# Tuning an antibody against a DUF1127 protein

The target was a DUF1127 domain-containing protein from unclassified Alphaproteobacteria: MSIATRIAHEIPSALAVAKEVMASVSGFFSAFSRANSAAHAYDRLNHLSDAQLAARGLSREMLGEYISDMYLTD

The starting antibody Fv, its residues marked VH or VL and numbered sequentially along each chain, was: VH: EVQLVESGGGLVQPGGSLRLSCAASGFIVRRRGIHWVRQAPGKGLEWVAYIYARGGTTSYADSVKGRFTISADTSKNTAYLQMNSLRAEDTAVYYCAREDQYLDYDDDGEVVPVLEYWGQGTLVTVSS VL: DIQMTQSPSSLSASVGDRVTITCRASQSIGSFLAWYQQKPGKAPKLLIYSASTLQSGVPSRFSGSRSGTDFTLTISSLQPEDFATYYCQQSFIVRWTFGQGTKVEIK

The two are predicted to dock like this:
Amino acid sequence: MSIATRIAHEIPSALAVAKEVMASVSGFFSAFSRANSAAHAYDRLNHLSDAQLAARGLSREMLGEYISDMYLTD
Amino acid sequence: EVQLVESGGGLVQPGGSLRLSCAASGFIVRRRGIHWVRQAPGKGLEWVAYIYARGGTTSYADSVKGRFTISADTSKNTAYLQMNSLRAEDTAVYYCAREDQYLDYDDDGEVVPVLEYWGQGTLVTVSS
Amino acid sequence: DIQMTQSPSSLSASVGDRVTITCRASQSIGSFLAWYQQKPGKAPKLLIYSASTLQSGVPSRFSGSRSGTDFTLTISSLQPEDFATYYCQQSFIVRWTFGQGTKVEIK
């Protein structure tokens, strides 16, 4: 058995490594996409007056928690 | 994977009480708005109550205010509707639904609440 | 509370017909209007949100539009599975309200 053949058997297959890298990258972009949506939603709601927020059943004090629950907990 | 299952409906006399349950799976109940919507036989949909437990917020329709109480139990991942002083006009199928907040990119990224996930409903009959 | 006045309360139509249902809000609600379809014995199904945005998986024959406080659901070519009751619902102000519904029946 050549040294090259032994090294190849001890290294994870390129497909298995690529699959783990792709899963990690996909998870990162999913989290980034959710963070962007959260920032958009927060900005949108924070531009409302206190009266407009109250009409929606919200308060300015709860916005961070509300946005986190809706966009960042999945 | 998101599921809502109502239970606790049945036959009850006027003036009686009943507690409905909305058992949730696939999400955490206290982190979402939960709504109750009812439908009298042969009639339309009527919004009843709302809870966002993490924010400590509840709201009720005028027709049930003072008689119904919405709550949530985090340990059971379940929302409840306690119905007291029941009347014949409370006879309906009761649905629970989860609120989602969608972004409408066609409307400058407006944040719009929707009811996408509904349970199957539970029948409450108030009759002497 | 915001009243949602839906019209007509029922209609009869044939497969292939263009069907139009209207909903009027008693005050400005922006685009905070959803349309639901309900079949007998089933929970309502979300069709359209934000007045005109199709929910995922809803056929393109459904469309929604807004003119001020007047909202319209249109089915461009009615299919057999579209015979149901349709509801509009405002989500602008807490204490959400539904229209009284429109039953679409086979002619």
């Amino acid at each position: 058995m050549s040294i090259a053949t032994r090294i190849a058997h001890e290294i994870p297959s390129a497909l298995a490594v690529a699959k783990e890298v792709m899963a990690s990258v996909s998870g990162f972009f999913s989290a980034f996409s959710r963070a962007n949506s959260a920032a958009h939603a927060y900005d949108r709601l924070n531009h409302l007056s206190d009266a407009q927020l109250a009409a929606r059943g919200l308060s300015r004090e709860m916005l961070g928690e509300y946005i986190s629950d809706m966009y960042l907990t999945d | 994977e998101v599921q809502l299952v109502e239970s606790g409906g049945g036959l009850v006399q006027p003036g009686g009480s009943l507690r409905l349950s909305c058992a949730a799976s696939g999400f955490i109940v206290r982190r979402r708005g939960i709504h109750w919507v009812r439908q009298a036989p042969g009639k339309g949909l009527e919004w009843v109550a709302y809870i966002y437990a993490r924010g400590g917020t509840t709201s009720y329709a005028d027709s049930v205010k003072g008689r119904f109480t919405i709550s949530a139990d985090t340990s059971k991942n379940t929302a409840y509707l306690q119905m007291n002083s029941l009347r014949a006009e409370d006879t309906a199928v009761y649905y629970c639904a989860r609120e989602d907040q969608y972004l409408d990119y066609d409307d400058d990224g407006e944040v719009v609440p929707v009811l996408e996930y509904w349970g199957q409903g539970t029948l409450v009959t108030v009759s002497s | 509370d915001i009243q949602m006045t839906q019209s007509p309360s029922s209609l009869s139509a044939s497969v292939g017909d263009r069907v139009t249902i209207t909903c009027r809000a008693s005050q400005s609600i922006g685009s905070f209007l959803a349309w639901y379809q309900q079949k007998p014995g089933k929970a309502p199904k979300l069709l359209i949100y934000s007045a005109s945005t199709l929910q995922s998986g809803v056929p393109s024959r459904f469309s929604g539009s807004r003119s001020g406080t007047d909202f319209t659901l249109t089915i461009s070519s009615l299919q057999p599975e579209d015979f149901a009751t349709y509801y509009c619902q405002q989500s602008f102000i807490v204490r959400w309200t539904f229209g009284q519904g429109t039953k679409v029946e086979i002619k």

All structures, and all effects of mutations on binding, were computed rather than measured.

## CDR-H3 and the target's helices

The first round made VH E110D, shortening a glutamate that formed salt bridges with the target's Arg44 and Arg56. Predicted affinity rose, and the variant became the template for further mutations. Aspartate kept both bridges and also rested against Arg44, suggesting a snugger fit for the same charge.

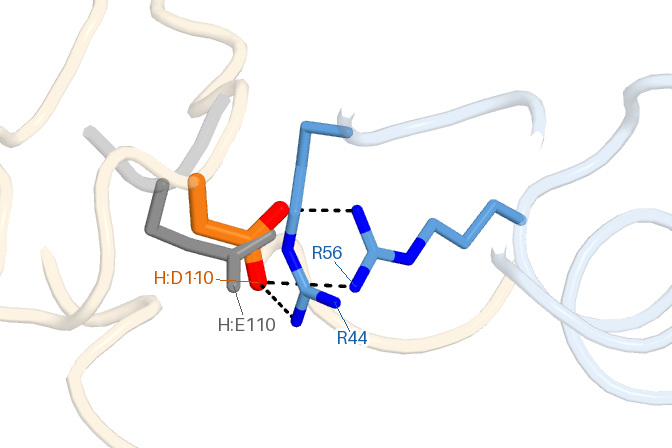
VH E110D beside Arg44 and Arg56, with the old side chain gray, the new one orange and target residues blue. The close-ups each come from a single predicted structure, whose polar contacts are dashed; the discussion ignores those that don't recur across predictions.

Round two combined VH Q101V, VH E116A and VL W96S. Only the glutamine had steady target contacts, lying against Tyr66 and Met70 and hydrogen-bonding to Tyr66. The set was predicted to improve binding and was kept. Valine preserved the packing without the hydrogen bond, while VH Asp110 lost its Arg56 bridge. A nonpolar side chain may suit this greasy patch, though no single mutation could be credited.

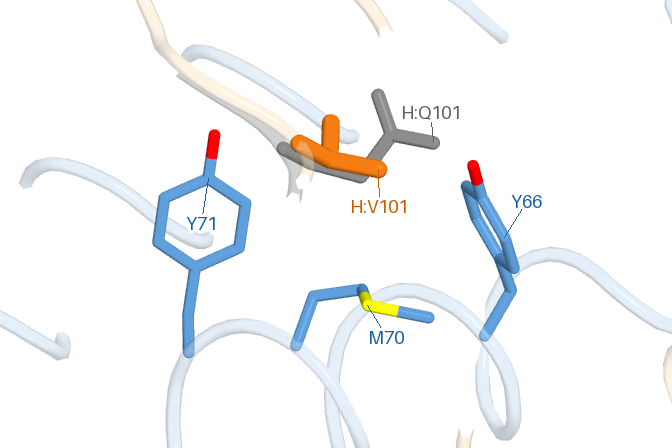
VH Q101V with target Tyr66, Met70 and Tyr71.

## CDR-L3 and CDR-H1

Round three tried VH I28S, VH G33V and VL V94I. The isoleucine had no lasting contact, the glycine grazed Met70, and the valine met Arg56 and Gly57 while sharing a backbone hydrogen bond with target Ala55. Predicted affinity held level, so the template stayed. VL Ile94 retained that bond, which needs no particular side chain.

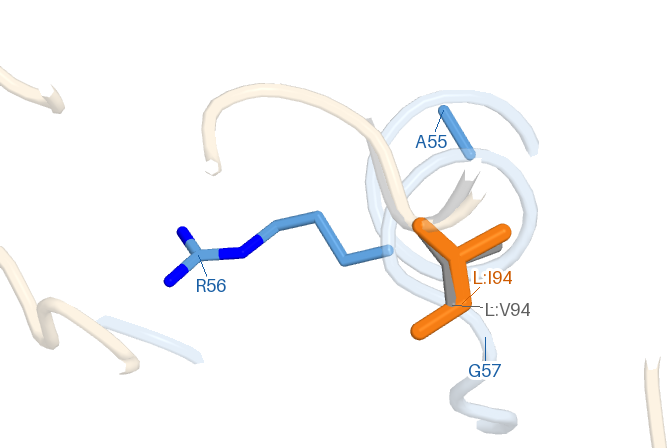
VL V94I with target Ala55, Arg56 and Gly57.

VH G33V returned in round four with VH G55A and VL R95P. The glycines had brushed Met70 and Met62 respectively, and the arginine had no regular partner. This combination was predicted to stabilize the complex and became the template. VH Val33 leaned on Tyr66, while VH Tyr50 and VH Tyr52 gained hydrogen bonds to the target's backbone. Those bonds had also appeared in round three, so stiffer loops may better explain the gain.

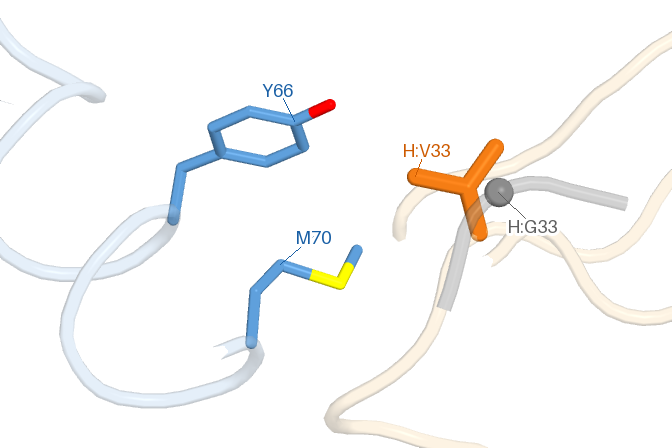
VH G33V with target Tyr66 and Met70.

## Around the target's Glu65, Asp69 and Tyr71

Round five made VH Y52F, VL F92Y and VL I93M. The tyrosine had nestled against Met62 and Tyr66, hydrogen-bonding to Asp69 and the backbone of Glu65 and Tyr66. The VL pair had touched target Arg56 and Ala55. Predicted affinity fell, and the set was dropped. VH Phe52 still packed but lacked the hydroxyl for those bonds, a likely cost, although VL Met93 also made looser contact.

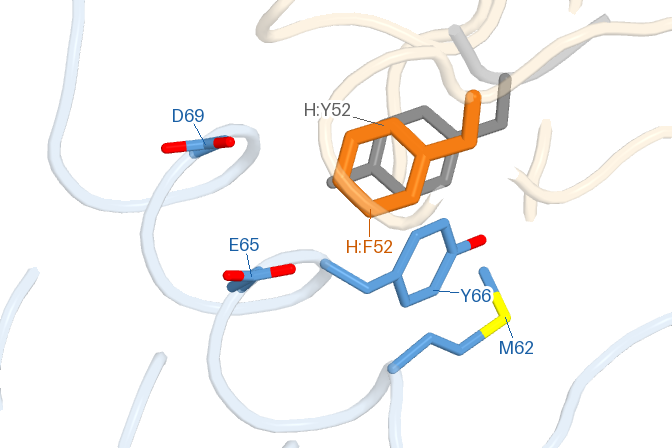
VH Y52F with target Met62, Glu65, Tyr66 and Asp69.

Round six brought R54Q, L103S and D108N to VH. The arginine had contacted Glu65 and bridged to Asp69, the leucine had covered Ser37 and Ala41, and the aspartate had skimmed Arg44. The trio was expected to enhance affinity and was carried forward. VH Ser103 hydrogen-bonded to Tyr71, and VH Arg31 took over the Asp69 salt bridge, perhaps compensating for the missing arginine.

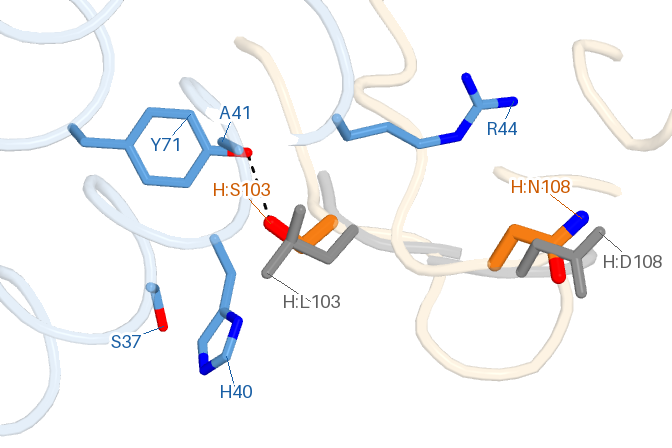
VH L103S and D108N with target Ser37, His40, Ala41, Arg44 and Tyr71.

In round seven, VH Q54Y alone replaced the new glutamine, which sat against Glu65. Predicted affinity fell sharply, and glutamine stayed. Tyrosine added contact with Met62, but VH Arg31 left Asp69 for other partners and VH Arg32 lost its Met70 packing. The rigid ring apparently disturbed its neighbors.

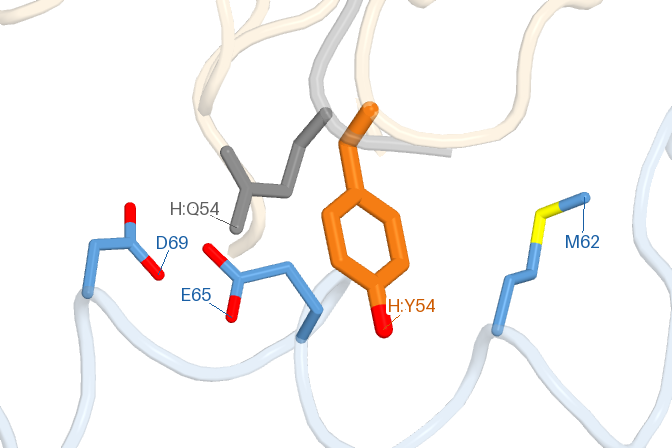
VH Q54Y with target Met62, Glu65 and Asp69.

Round eight changed two partners of Asp69 through VH R31F and VH Y52R, and a partner of target Ala55 through VL I93F. The set was predicted to impair binding severely and was discarded. The variant could not be placed reliably, so losing the bonds to Asp69 was only a plausible explanation.

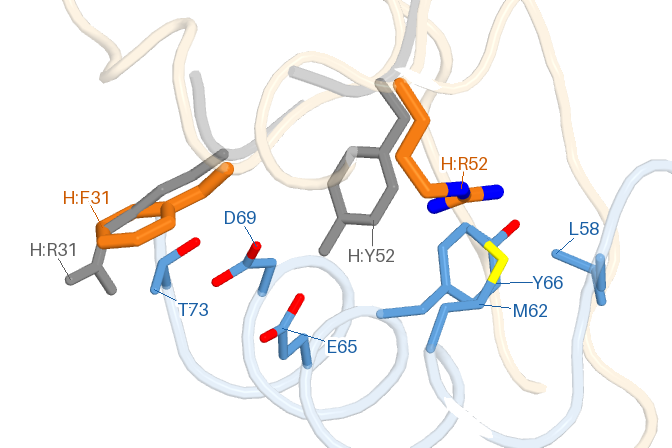
VH Y52R and R31F, overlaid on the template's pose, near target Met62, Tyr66, Asp69 and Thr73.

## From the target's Ala41 to Met62

Round nine tested VH R98Y, VH V111F and VL F92Y. The arginine had grazed Asp74, the valine had fitted against Ala41 and Leu45, and the phenylalanine had lain on Arg56. The mutations were predicted to destabilize the complex greatly and were not kept. VH Phe111 reached Tyr66 and Tyr71, while VH Asp110 lost its Arg44 packing and its Arg56 bridge, which the template had regained. The larger ring may have displaced the loop.

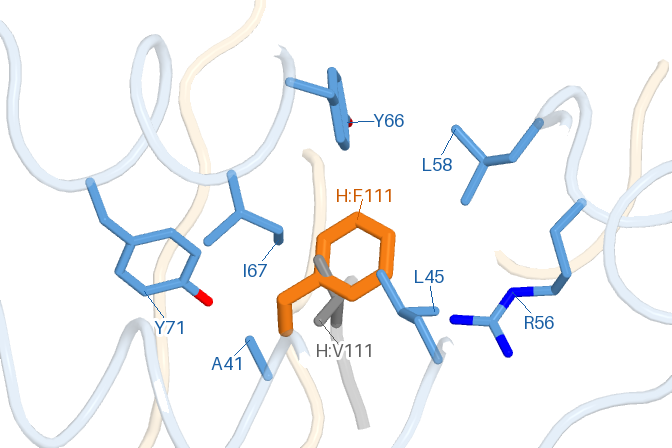
VH V111F with target Ala41, Leu45, Arg56, Tyr66 and Tyr71.

Round ten's VH T57S removed a methyl group from a residue touching Met62. Predicted binding was essentially unchanged, and threonine remained. Serine only brushed Met62 and target Gly57, suggesting that this packing contributed little.

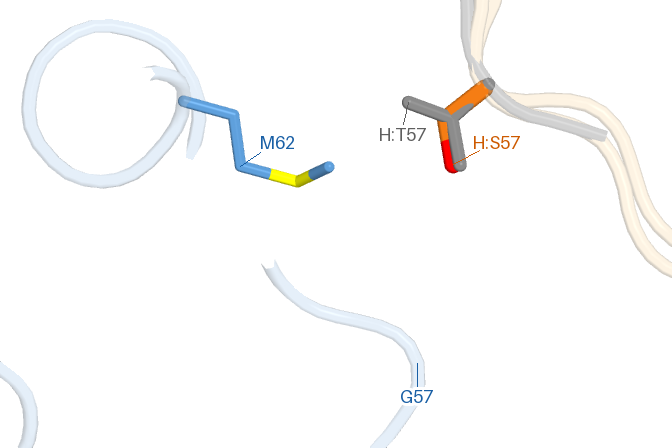
VH T57S with target Gly57 and Met62.

Round eleven combined VH Y52F, T57D and N108D, altering the tyrosine bonded to Asp69, the threonine on Met62 and the asparagine near Arg44. Predicted affinity dropped steeply, leaving the template in place. No trustworthy pose emerged, but the missing hydroxyl, as in round five, was one suspect.

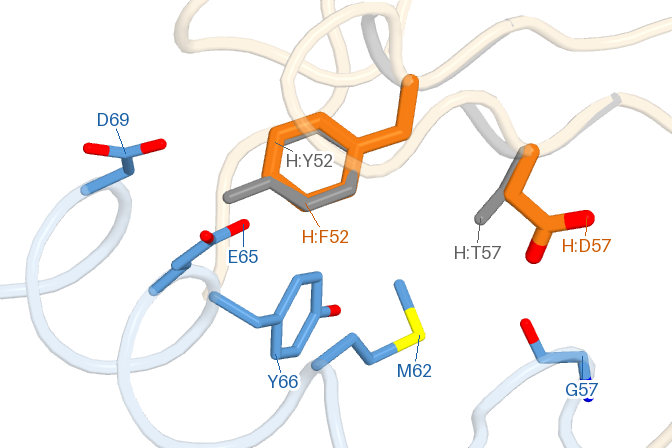
VH Y52F and T57D, overlaid on the template's pose, near target Gly57, Met62, Glu65, Tyr66 and Asp69.

## The edges of the site

Round twelve made VH G26R, VH Q54R and VL F32N, at residues that respectively grazed Asp74, contacted Glu65 and lay on Arg56. The set was expected to leave affinity about the same and was not adopted. VH Arg54 recovered its Asp69 bridge while VL Asn32 lost touch with the target, possibly offsetting effects.

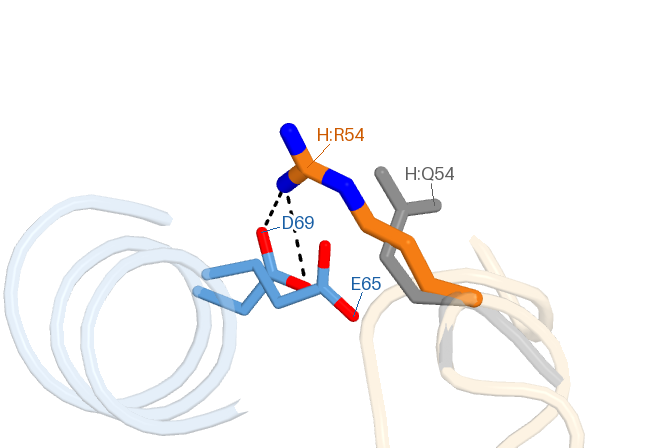
VH Q54R with target Glu65 and Asp69.

Round thirteen tried VH G26A, T57G and G109F. The glycines had skimmed Asp74 and Arg44, and the threonine had rested on Met62. Predicted affinity hardly moved, so the template stood. VH Phe109 reached His40, perhaps balancing the lost Met62 contact, or perhaps neither mattered much.

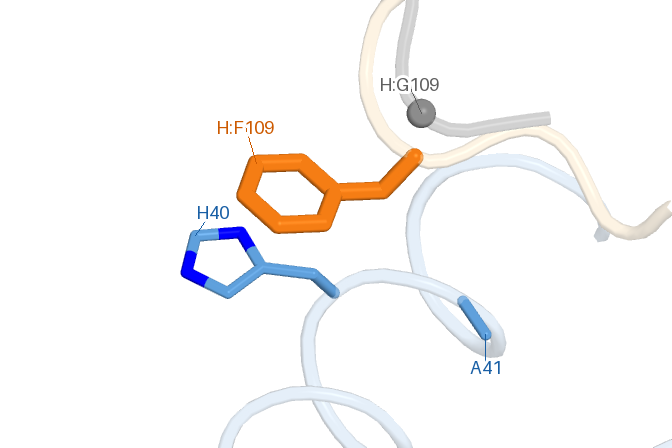
VH G109F with target His40 and Ala41.

## CDR-H3 against the target's Tyr66 and Met70

Round fourteen introduced VH R31S, V101R and N108D. The arginine had bridged to Asp69, the valine had packed against Met70 and Tyr71, and the asparagine had brushed Arg44. The set was expected to reduce affinity substantially and was rejected. VH Ser31 could not form the bridge, and VH Asp110 lost its own to Arg56. VH Arg101 kept valine's partners but placed a charge against them, probably another cost.

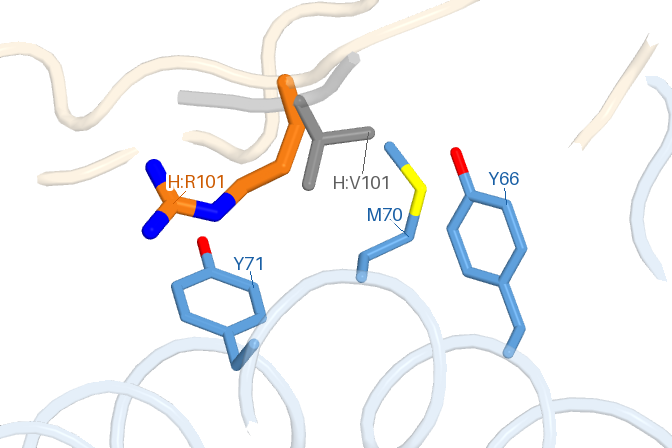
VH V101R with target Tyr66, Met70 and Tyr71.

Round fifteen made VH E99F, VH V111I and VL V94K. The glutamate had hydrogen-bonded to Tyr66 and touched Met70, the VH valine had met Ala41 and Leu45, and the VL valine had bonded to the backbone of target Ala55. Predicted binding weakened greatly, and the set was dropped. Without a dependable pose, contacts could not explain why.

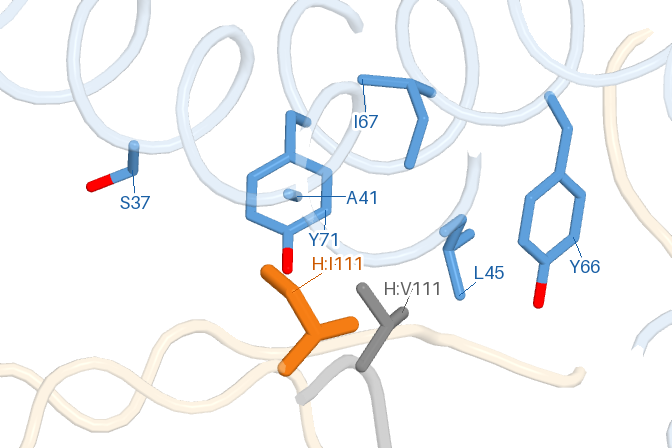
VH V111I, overlaid on the template's pose, near target Ala41, Leu45, Tyr66 and Tyr71.

## The whole interface

The best design was the template from round six, predicted to bind far better than the start. It carried VH G33V, R54Q, G55A, Q101V, L103S, D108N, E110D and E116A, plus VL R95P and W96S.

Its sequence was: VH: EVQLVESGGGLVQPGGSLRLSCAASGFIVRRRVIHWVRQAPGKGLEWVAYIYAQAGTTSYADSVKGRFTISADTSKNTAYLQMNSLRAEDTAVYYCAREDVYSDYDDNGDVVPVLAYWGQGTLVTVSS VL: DIQMTQSPSSLSASVGDRVTITCRASQSIGSFLAWYQQKPGKAPKLLIYSASTLQSGVPSRFSGSRSGTDFTLTISSLQPEDFATYYCQQSFIVPSTFGQGTKVEIK

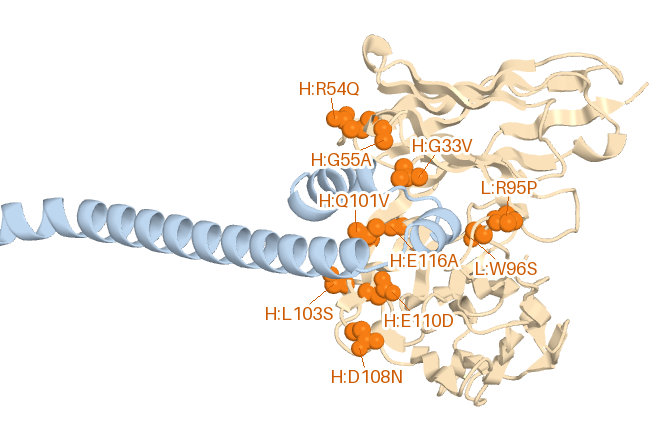
The final complex, with the target pale blue, the binder pale orange and side chains that differ from the start as orange spheres.

The predictions favored a short acid at VH 110 facing the target's Arg44 and Arg56, and both arginine at VH 31 and tyrosine at VH 52 engaging Asp69. Compact nonpolar side chains suited VH 101, against Met70 and Tyr71, and VH 111, against Ala41 and Leu45. Hydrogen bonds from VH Glu99 and VH Ser103 to the target's tyrosines, and from the backbone of VL Val94, completed the favored arrangement.

VH 57 tolerated smaller residues, and VH 54 accepted flexible polar ones. The clearest thing to avoid was tyrosine at VH 54. With less certainty, because those mutations came in groups, the predictions also disfavored removing the VH 52 hydroxyl or the VH 31 charge, putting a charge at VH 101, and enlarging VH 111.